# Side-chain changes in an antibody Fv against a bacterial alkylhydroperoxidase

Target, a bacterial alkylhydroperoxidase: MRYRSFHERLIKAVTTTPGAAPESLRRAVLERTAAVPQPLTRYVDTVARHAYKVTDADVAGLKDAGYSDDAIFEITVAAAVGAAMHRLHRGMAALRGEEPD

Starting Fv, with heavy chain (HC) and light chain (LC) each numbered sequentially: VH: EVQLVESGGGLVQPGGSLRLSCVASGLTSDYYIMSWVRQAPGKGLEWVSAISIFYGLPYYSDSVKGRFTISRDSSMNTLYLQMDSLRVEDTAVYFCARERLRGNPDSYYNYRYLDYWGQGTLVTVSS VL: QSVVTQPPSVSAAPGQKVTISCSGGSFDVDYFVASWYQQLPGTAPKLLIYDNNKRPSGIPDRFSGSKSGTSATLDITGLQTGDEADYYCGTTDPSTGHYVFGGGTKLTVL

All structures and binding outcomes described here were computed, not measured.

1. The first candidate changed L to H at HC position 57 of the starting design, the initial template. This CDR-H2 leucine lay against target I11, R27 and E31. After the change, predicted affinity was about the same, and the template was kept. Histidine hydrogen-bonded to R27 but left I11, possibly an even trade of nonpolar for polar contact.

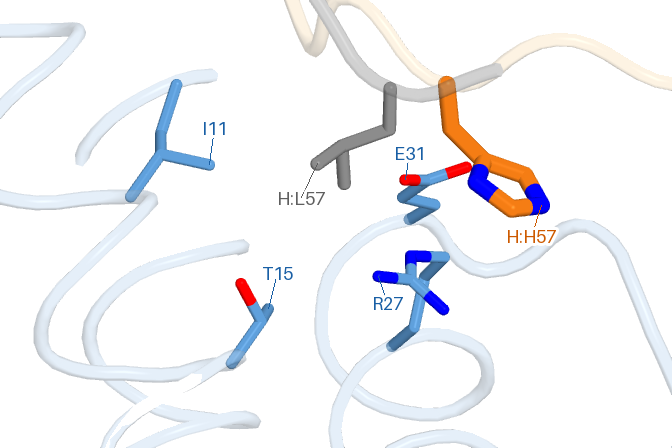
L to H at HC position 57 near target I11, R27 and E31, with the old side chain gray, the new one orange and target residues blue. The close-ups each come from a single predicted structure, whose polar contacts are dashed; the text counts only contacts that most of the models share.

2. This candidate combined S to I at HC position 52 (CDR-H2) with R to A at HC position 112 (CDR-H3). The serine hydrogen-bonded to target E31, and the arginine to the backbone of target T33. According to the model, the pair likely diminished binding greatly, and it was dropped. No reliable bound structure emerged, so contacts could not explain the loss.

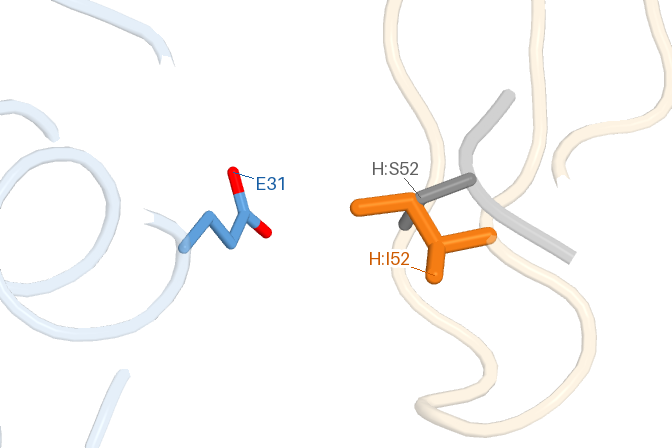
S to I at HC position 52, beside target E31.

3. The change was Y to F at HC position 108 in CDR-H3. The tyrosine contacted target V29, R32, V44 and D45 and hydrogen-bonded to the V29 backbone. The prediction indicated probably no real difference in affinity, and tyrosine stayed. Phenylalanine kept the packing without that bond, suggesting that the ring mattered more than its hydroxyl.

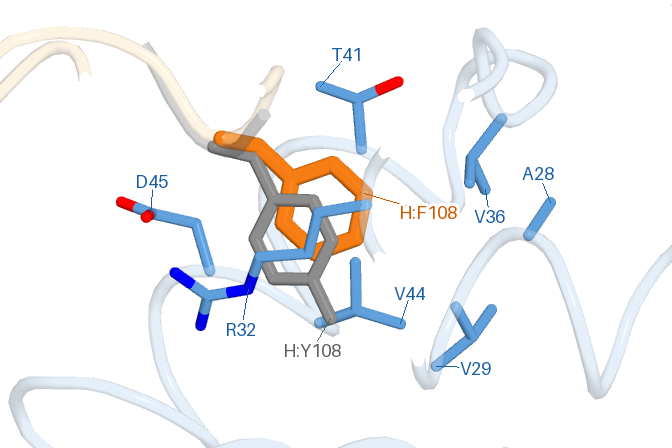
Y to F at HC position 108, among target V29, R32, V44 and D45.

4. S to V at HC position 52 was paired with G to R at LC position 97 (CDR-L3). The serine bonded to target E31, while the glycine only grazed target T33 and A34. Computation placed the candidate far below the template, and it was discarded. The complex could not be modelled with confidence. Both candidates with a branched residue at HC position 52 had fared badly, hinting at crowding, although neither isolated that change.

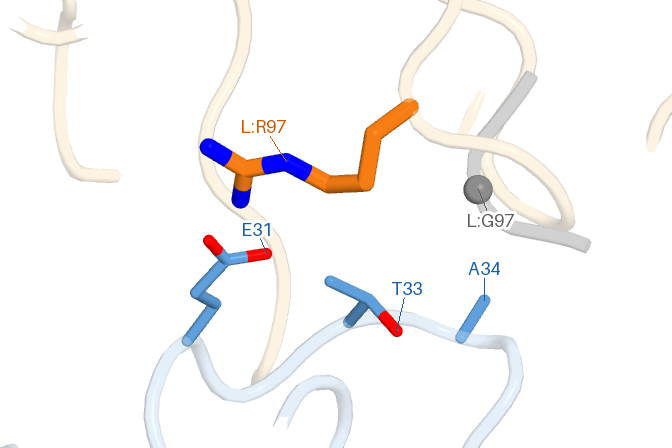
G to R at LC position 97, with target E31, T33 and A34.

5. This candidate carried L to F at HC position 57 and Y to F at HC position 109 (CDR-H3). The leucine touched target I11, R27 and E31, and the tyrosine touched target R32, A34 and A35. The pair was a predicted gain for binding and became the template. HC F57 additionally reached target T15 and L30, while HC F109 exchanged target A35 for V36 and T41. Broader nonpolar packing was a plausible cause, though this comparison could not divide the credit.

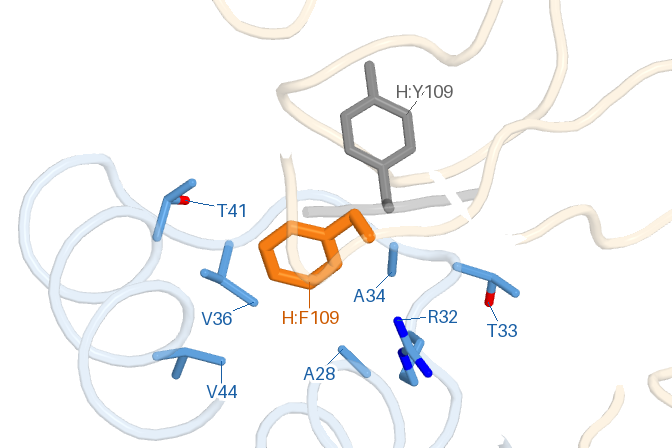
Y to F at HC position 109, among target R32, A34, V36 and T41.

6. In CDR-H3, G to D at HC position 103 accompanied D to R at HC position 106. The glycine had only marginal contact with target H86 and D101, as did the aspartate with target D45 and R49. In silico, affinity was on par with the template, which was retained. HC D103 formed a salt bridge with target R32 and touched H86, while HC R106 found no stable partner. The cost of stripping water from the charges may have offset the bridge.

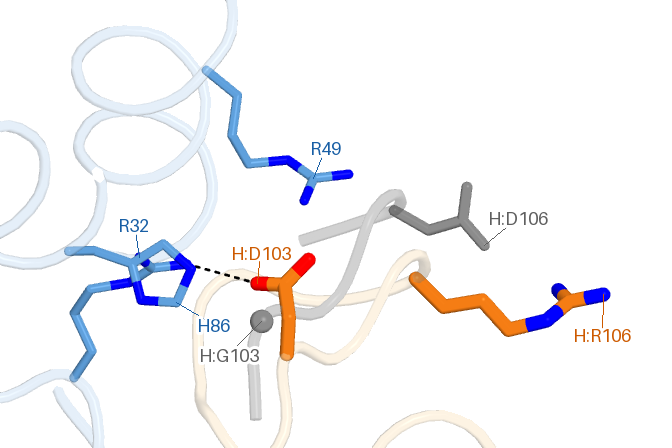
G to D at HC position 103 and D to R at HC position 106, with target R32, R49 and H86.

7. The changes were I to H at HC position 33 (CDR-H1) and Y to N at HC position 55 (CDR-H2). The isoleucine rested on target T33; the tyrosine covered target I11, L30 and E31 and bonded to the L30 backbone. After both changes, predicted affinity was lower, and neither was kept. Both new residues hydrogen-bonded to target E31, but HC N55 no longer reached L30. The polar bonds may have been a poor substitute for aromatic packing.

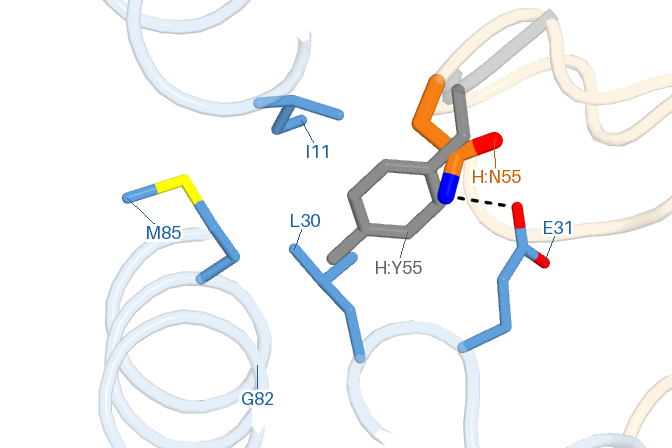
Y to N at HC position 55, near target I11, L30, E31 and M85.

8. I to Y at HC position 33 replaced the same isoleucine against target T33. The model suggested that this likely had no effect on binding, and the template stood. Tyrosine preserved the contact and added hydrogen bonds to target E31 and T33, while HC Y55 lost its bond to target L30. This tolerance pointed tentatively to position 55 as the source of the loss in candidate 7.

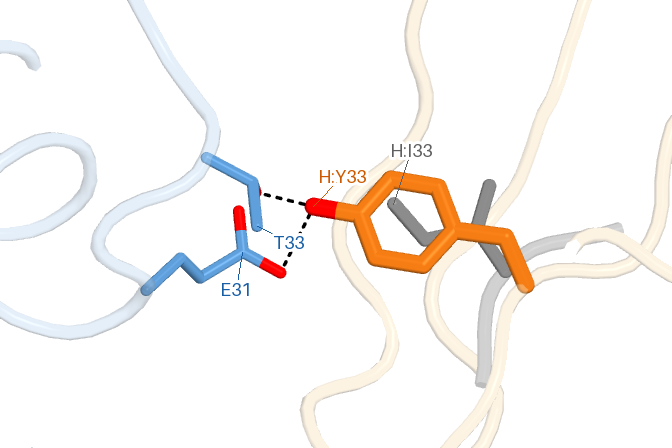
I to Y at HC position 33, beside target E31 and T33.

9. Y to L at HC position 55 was combined with R to K at HC position 112. The tyrosine lay against target I11, L30 and E31, and the arginine bonded to the target T33 backbone. The computed result was probably a loss in affinity, and the pair was set aside. The binder shifted on the target, HC L55 touched only E31, and HC K112 met T33 without the bond. Removing the ring was again a plausible cause, though the lysine could have contributed.

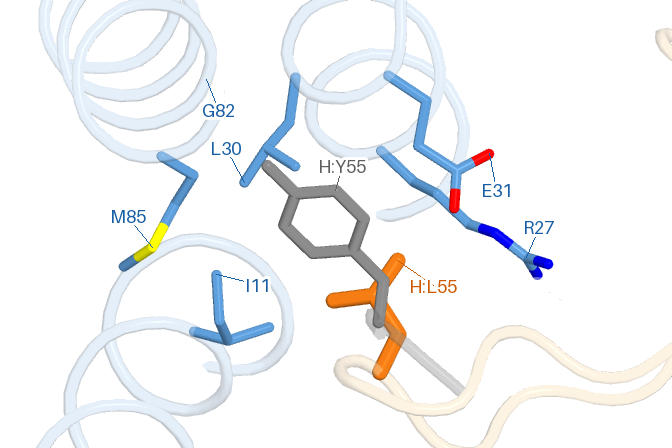
Y to L at HC position 55, near target I11, L30, E31 and M85.

10. The change was N to Y at HC position 110, a CDR-H3 residue whose backbone hydrogen-bonded to that of target R32. The prediction placed this candidate level with the template, so asparagine remained. Tyrosine kept that bond, contacted target R32, T33 and H86, and hydrogen-bonded to H86. Bonds lost elsewhere, from HC Y55 to target L30 and HC Y108 to target A79, may have cancelled the gains.

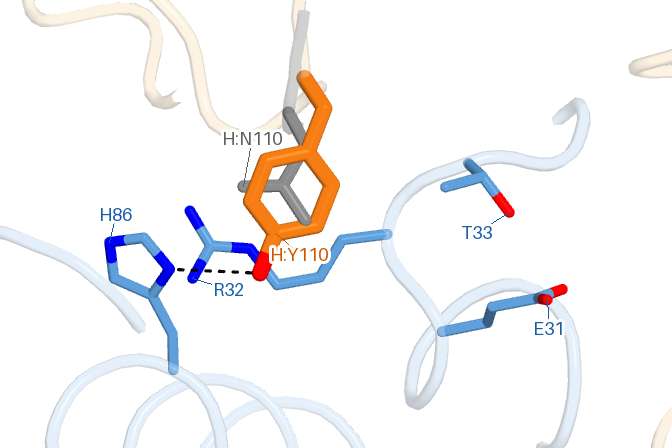
N to Y at HC position 110, with target R32, T33 and H86.

11. Y to S at HC position 31 replaced a CDR-H1 ring that lay against target H86 and H89. It was a modelled loss for binding and was not adopted. Serine touched and hydrogen-bonded to H89 but did not reach H86. The two histidines, about one helical turn apart, appeared to favor a side chain broad enough to span both.

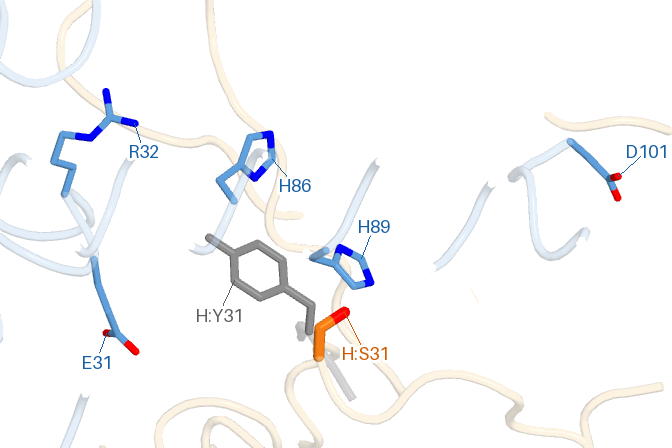
Y to S at HC position 31, near target H86 and H89.

12. Y to K at HC position 113 altered a CDR-H3 residue with no persistent target contact. In silico, affinity improved, and this candidate became the template. Lysine made no lasting contact either, so direct interactions did not explain the gain. New packing elsewhere, of HC T28 with target E98, HC F109 with target T33 and LC Y31 with target Q38, was compatible with an indirect effect on loop position.

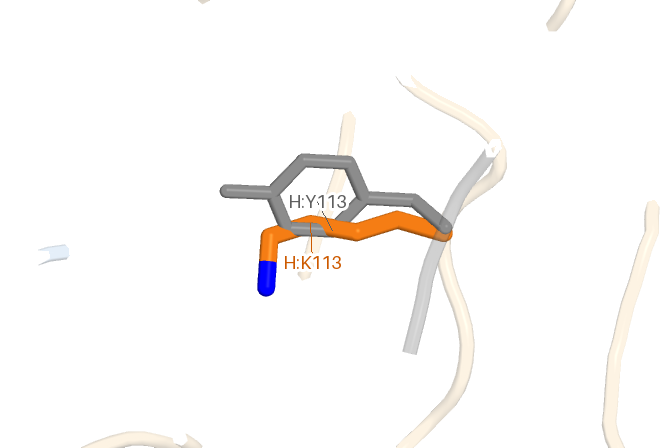
Y to K at HC position 113, with no target residue near enough to be shown.

13. The change was R to K at HC position 102 in CDR-H3, where arginine leaned on target D101. Afterward, predicted affinity was essentially unchanged, and arginine was retained. Lysine made the same contact, suggesting that either long, positive side chain suited this acidic end of the target.

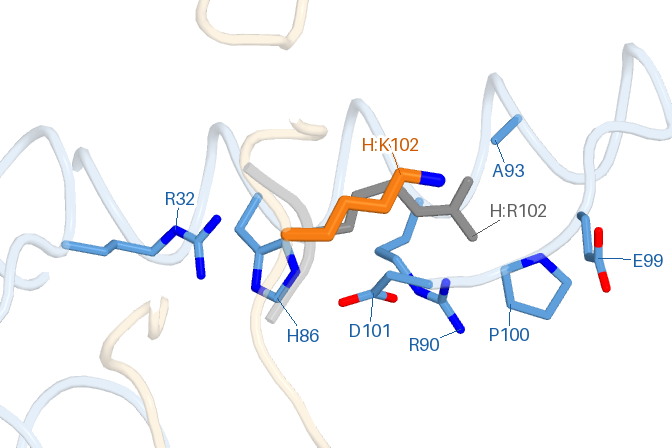
R to K at HC position 102, with target E99, P100 and D101.

14. F to L at HC position 57 restored the starting residue where phenylalanine touched target I11, T15, R27, L30 and E31. By the model's account, this likely diminished binding, and phenylalanine stayed. Leucine gave up T15 and L30. This single change supported a contribution from HC F57 in candidate 5, probably because the ring covered more of this helical surface.

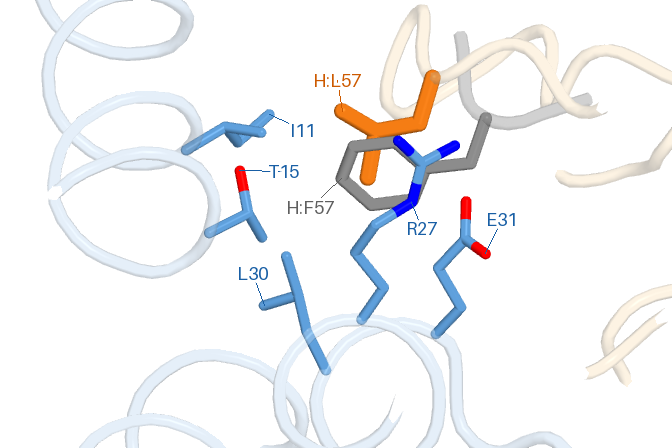
F to L at HC position 57, among target I11, T15, R27, L30 and E31.

15. L to D at HC position 101 replaced a CDR-H3 leucine that hydrogen-bonded to target R32 through its backbone. The prediction indicated a probable gain in affinity, and the candidate became the template. Aspartate formed a salt bridge with R32, and LC Y31 gained bonds to the target backbone at V36 and Q38. Charge pairing was the likely reason, although candidate 6 had bridged to the same arginine from another position without net benefit.

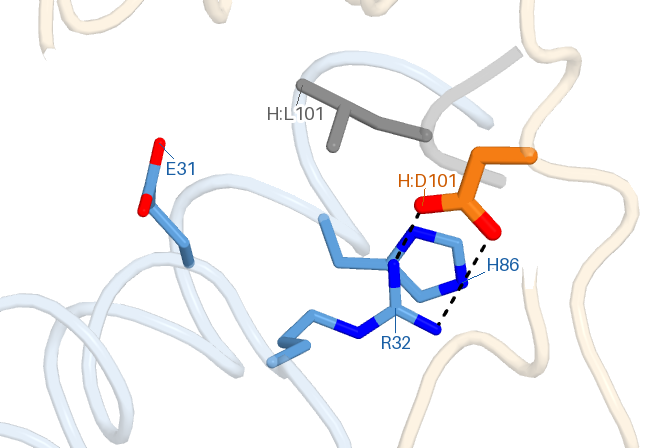
L to D at HC position 101, with target E31, R32 and H86.

16. This candidate changed D to R at HC positions 101 and 106. The former aspartate paired with target R32, and the latter bonded through its backbone to target R49. Computation placed the candidate far below the template, and it was rejected. HC R106 kept the backbone bond, while HC R101 bridged to target E31 but sat close to the positive R32. Repulsion at position 101 was the likelier cause, since arginine at 106 had been tolerated in candidate 6.

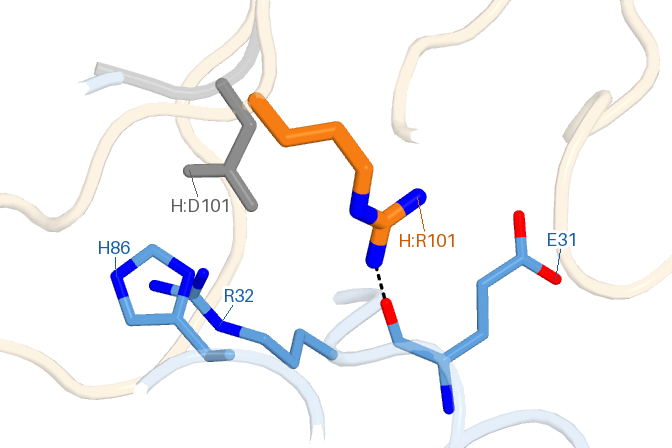
D to R at HC position 101, with target E31, R32 and H86.

Candidate 15 was the best design overall, with a confidently modelled interface and predicted binding far better than at the start. It carried L to F at position 57, L to D at position 101, Y to F at position 109 and Y to K at position 113, all in HC.

Final sequence: VH: EVQLVESGGGLVQPGGSLRLSCVASGLTSDYYIMSWVRQAPGKGLEWVSAISIFYGFPYYSDSVKGRFTISRDSSMNTLYLQMDSLRVEDTAVYFCARERDRGNPDSYFNYRKLDYWGQGTLVTVSS VL: QSVVTQPPSVSAAPGQKVTISCSGGSFDVDYFVASWYQQLPGTAPKLLIYDNNKRPSGIPDRFSGSKSGTSATLDITGLQTGDEADYYCGTTDPSTGHYVFGGGTKLTVL

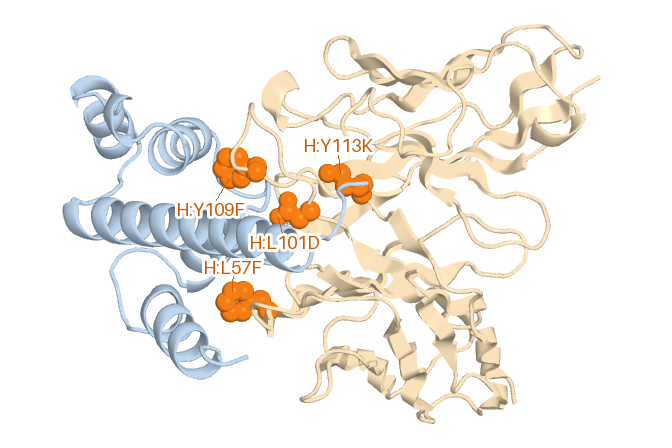
The final complex, with the target pale blue, the binder pale orange and side chains that differ from the start as orange spheres.

The predictions favored aromatic side chains against the target's helices: HC F57 across target I11, T15 and L30, HC Y31 across target H86 and H89, and, less certainly, HC Y55 beside target L30. HC Y108 and F109 laid further rings against target R32 and V44, with the hydroxyl at 108 dispensable when tested. HC F54 and LC Y31 also contributed packing but were never varied.

For charge, the predictions favored aspartate at HC position 101, facing target R32, and accepted arginine or lysine at HC position 102, facing target D101. They preferred lysine to tyrosine at HC position 113 for unclear reasons, while extra hydrogen bonds alone often brought no benefit. They argued against shrinking the rings at HC positions 31 and 57 and, on the evidence of paired changes only, against losing the ring at HC 55, placing a branched residue at HC 52, or setting a positive charge at HC 101.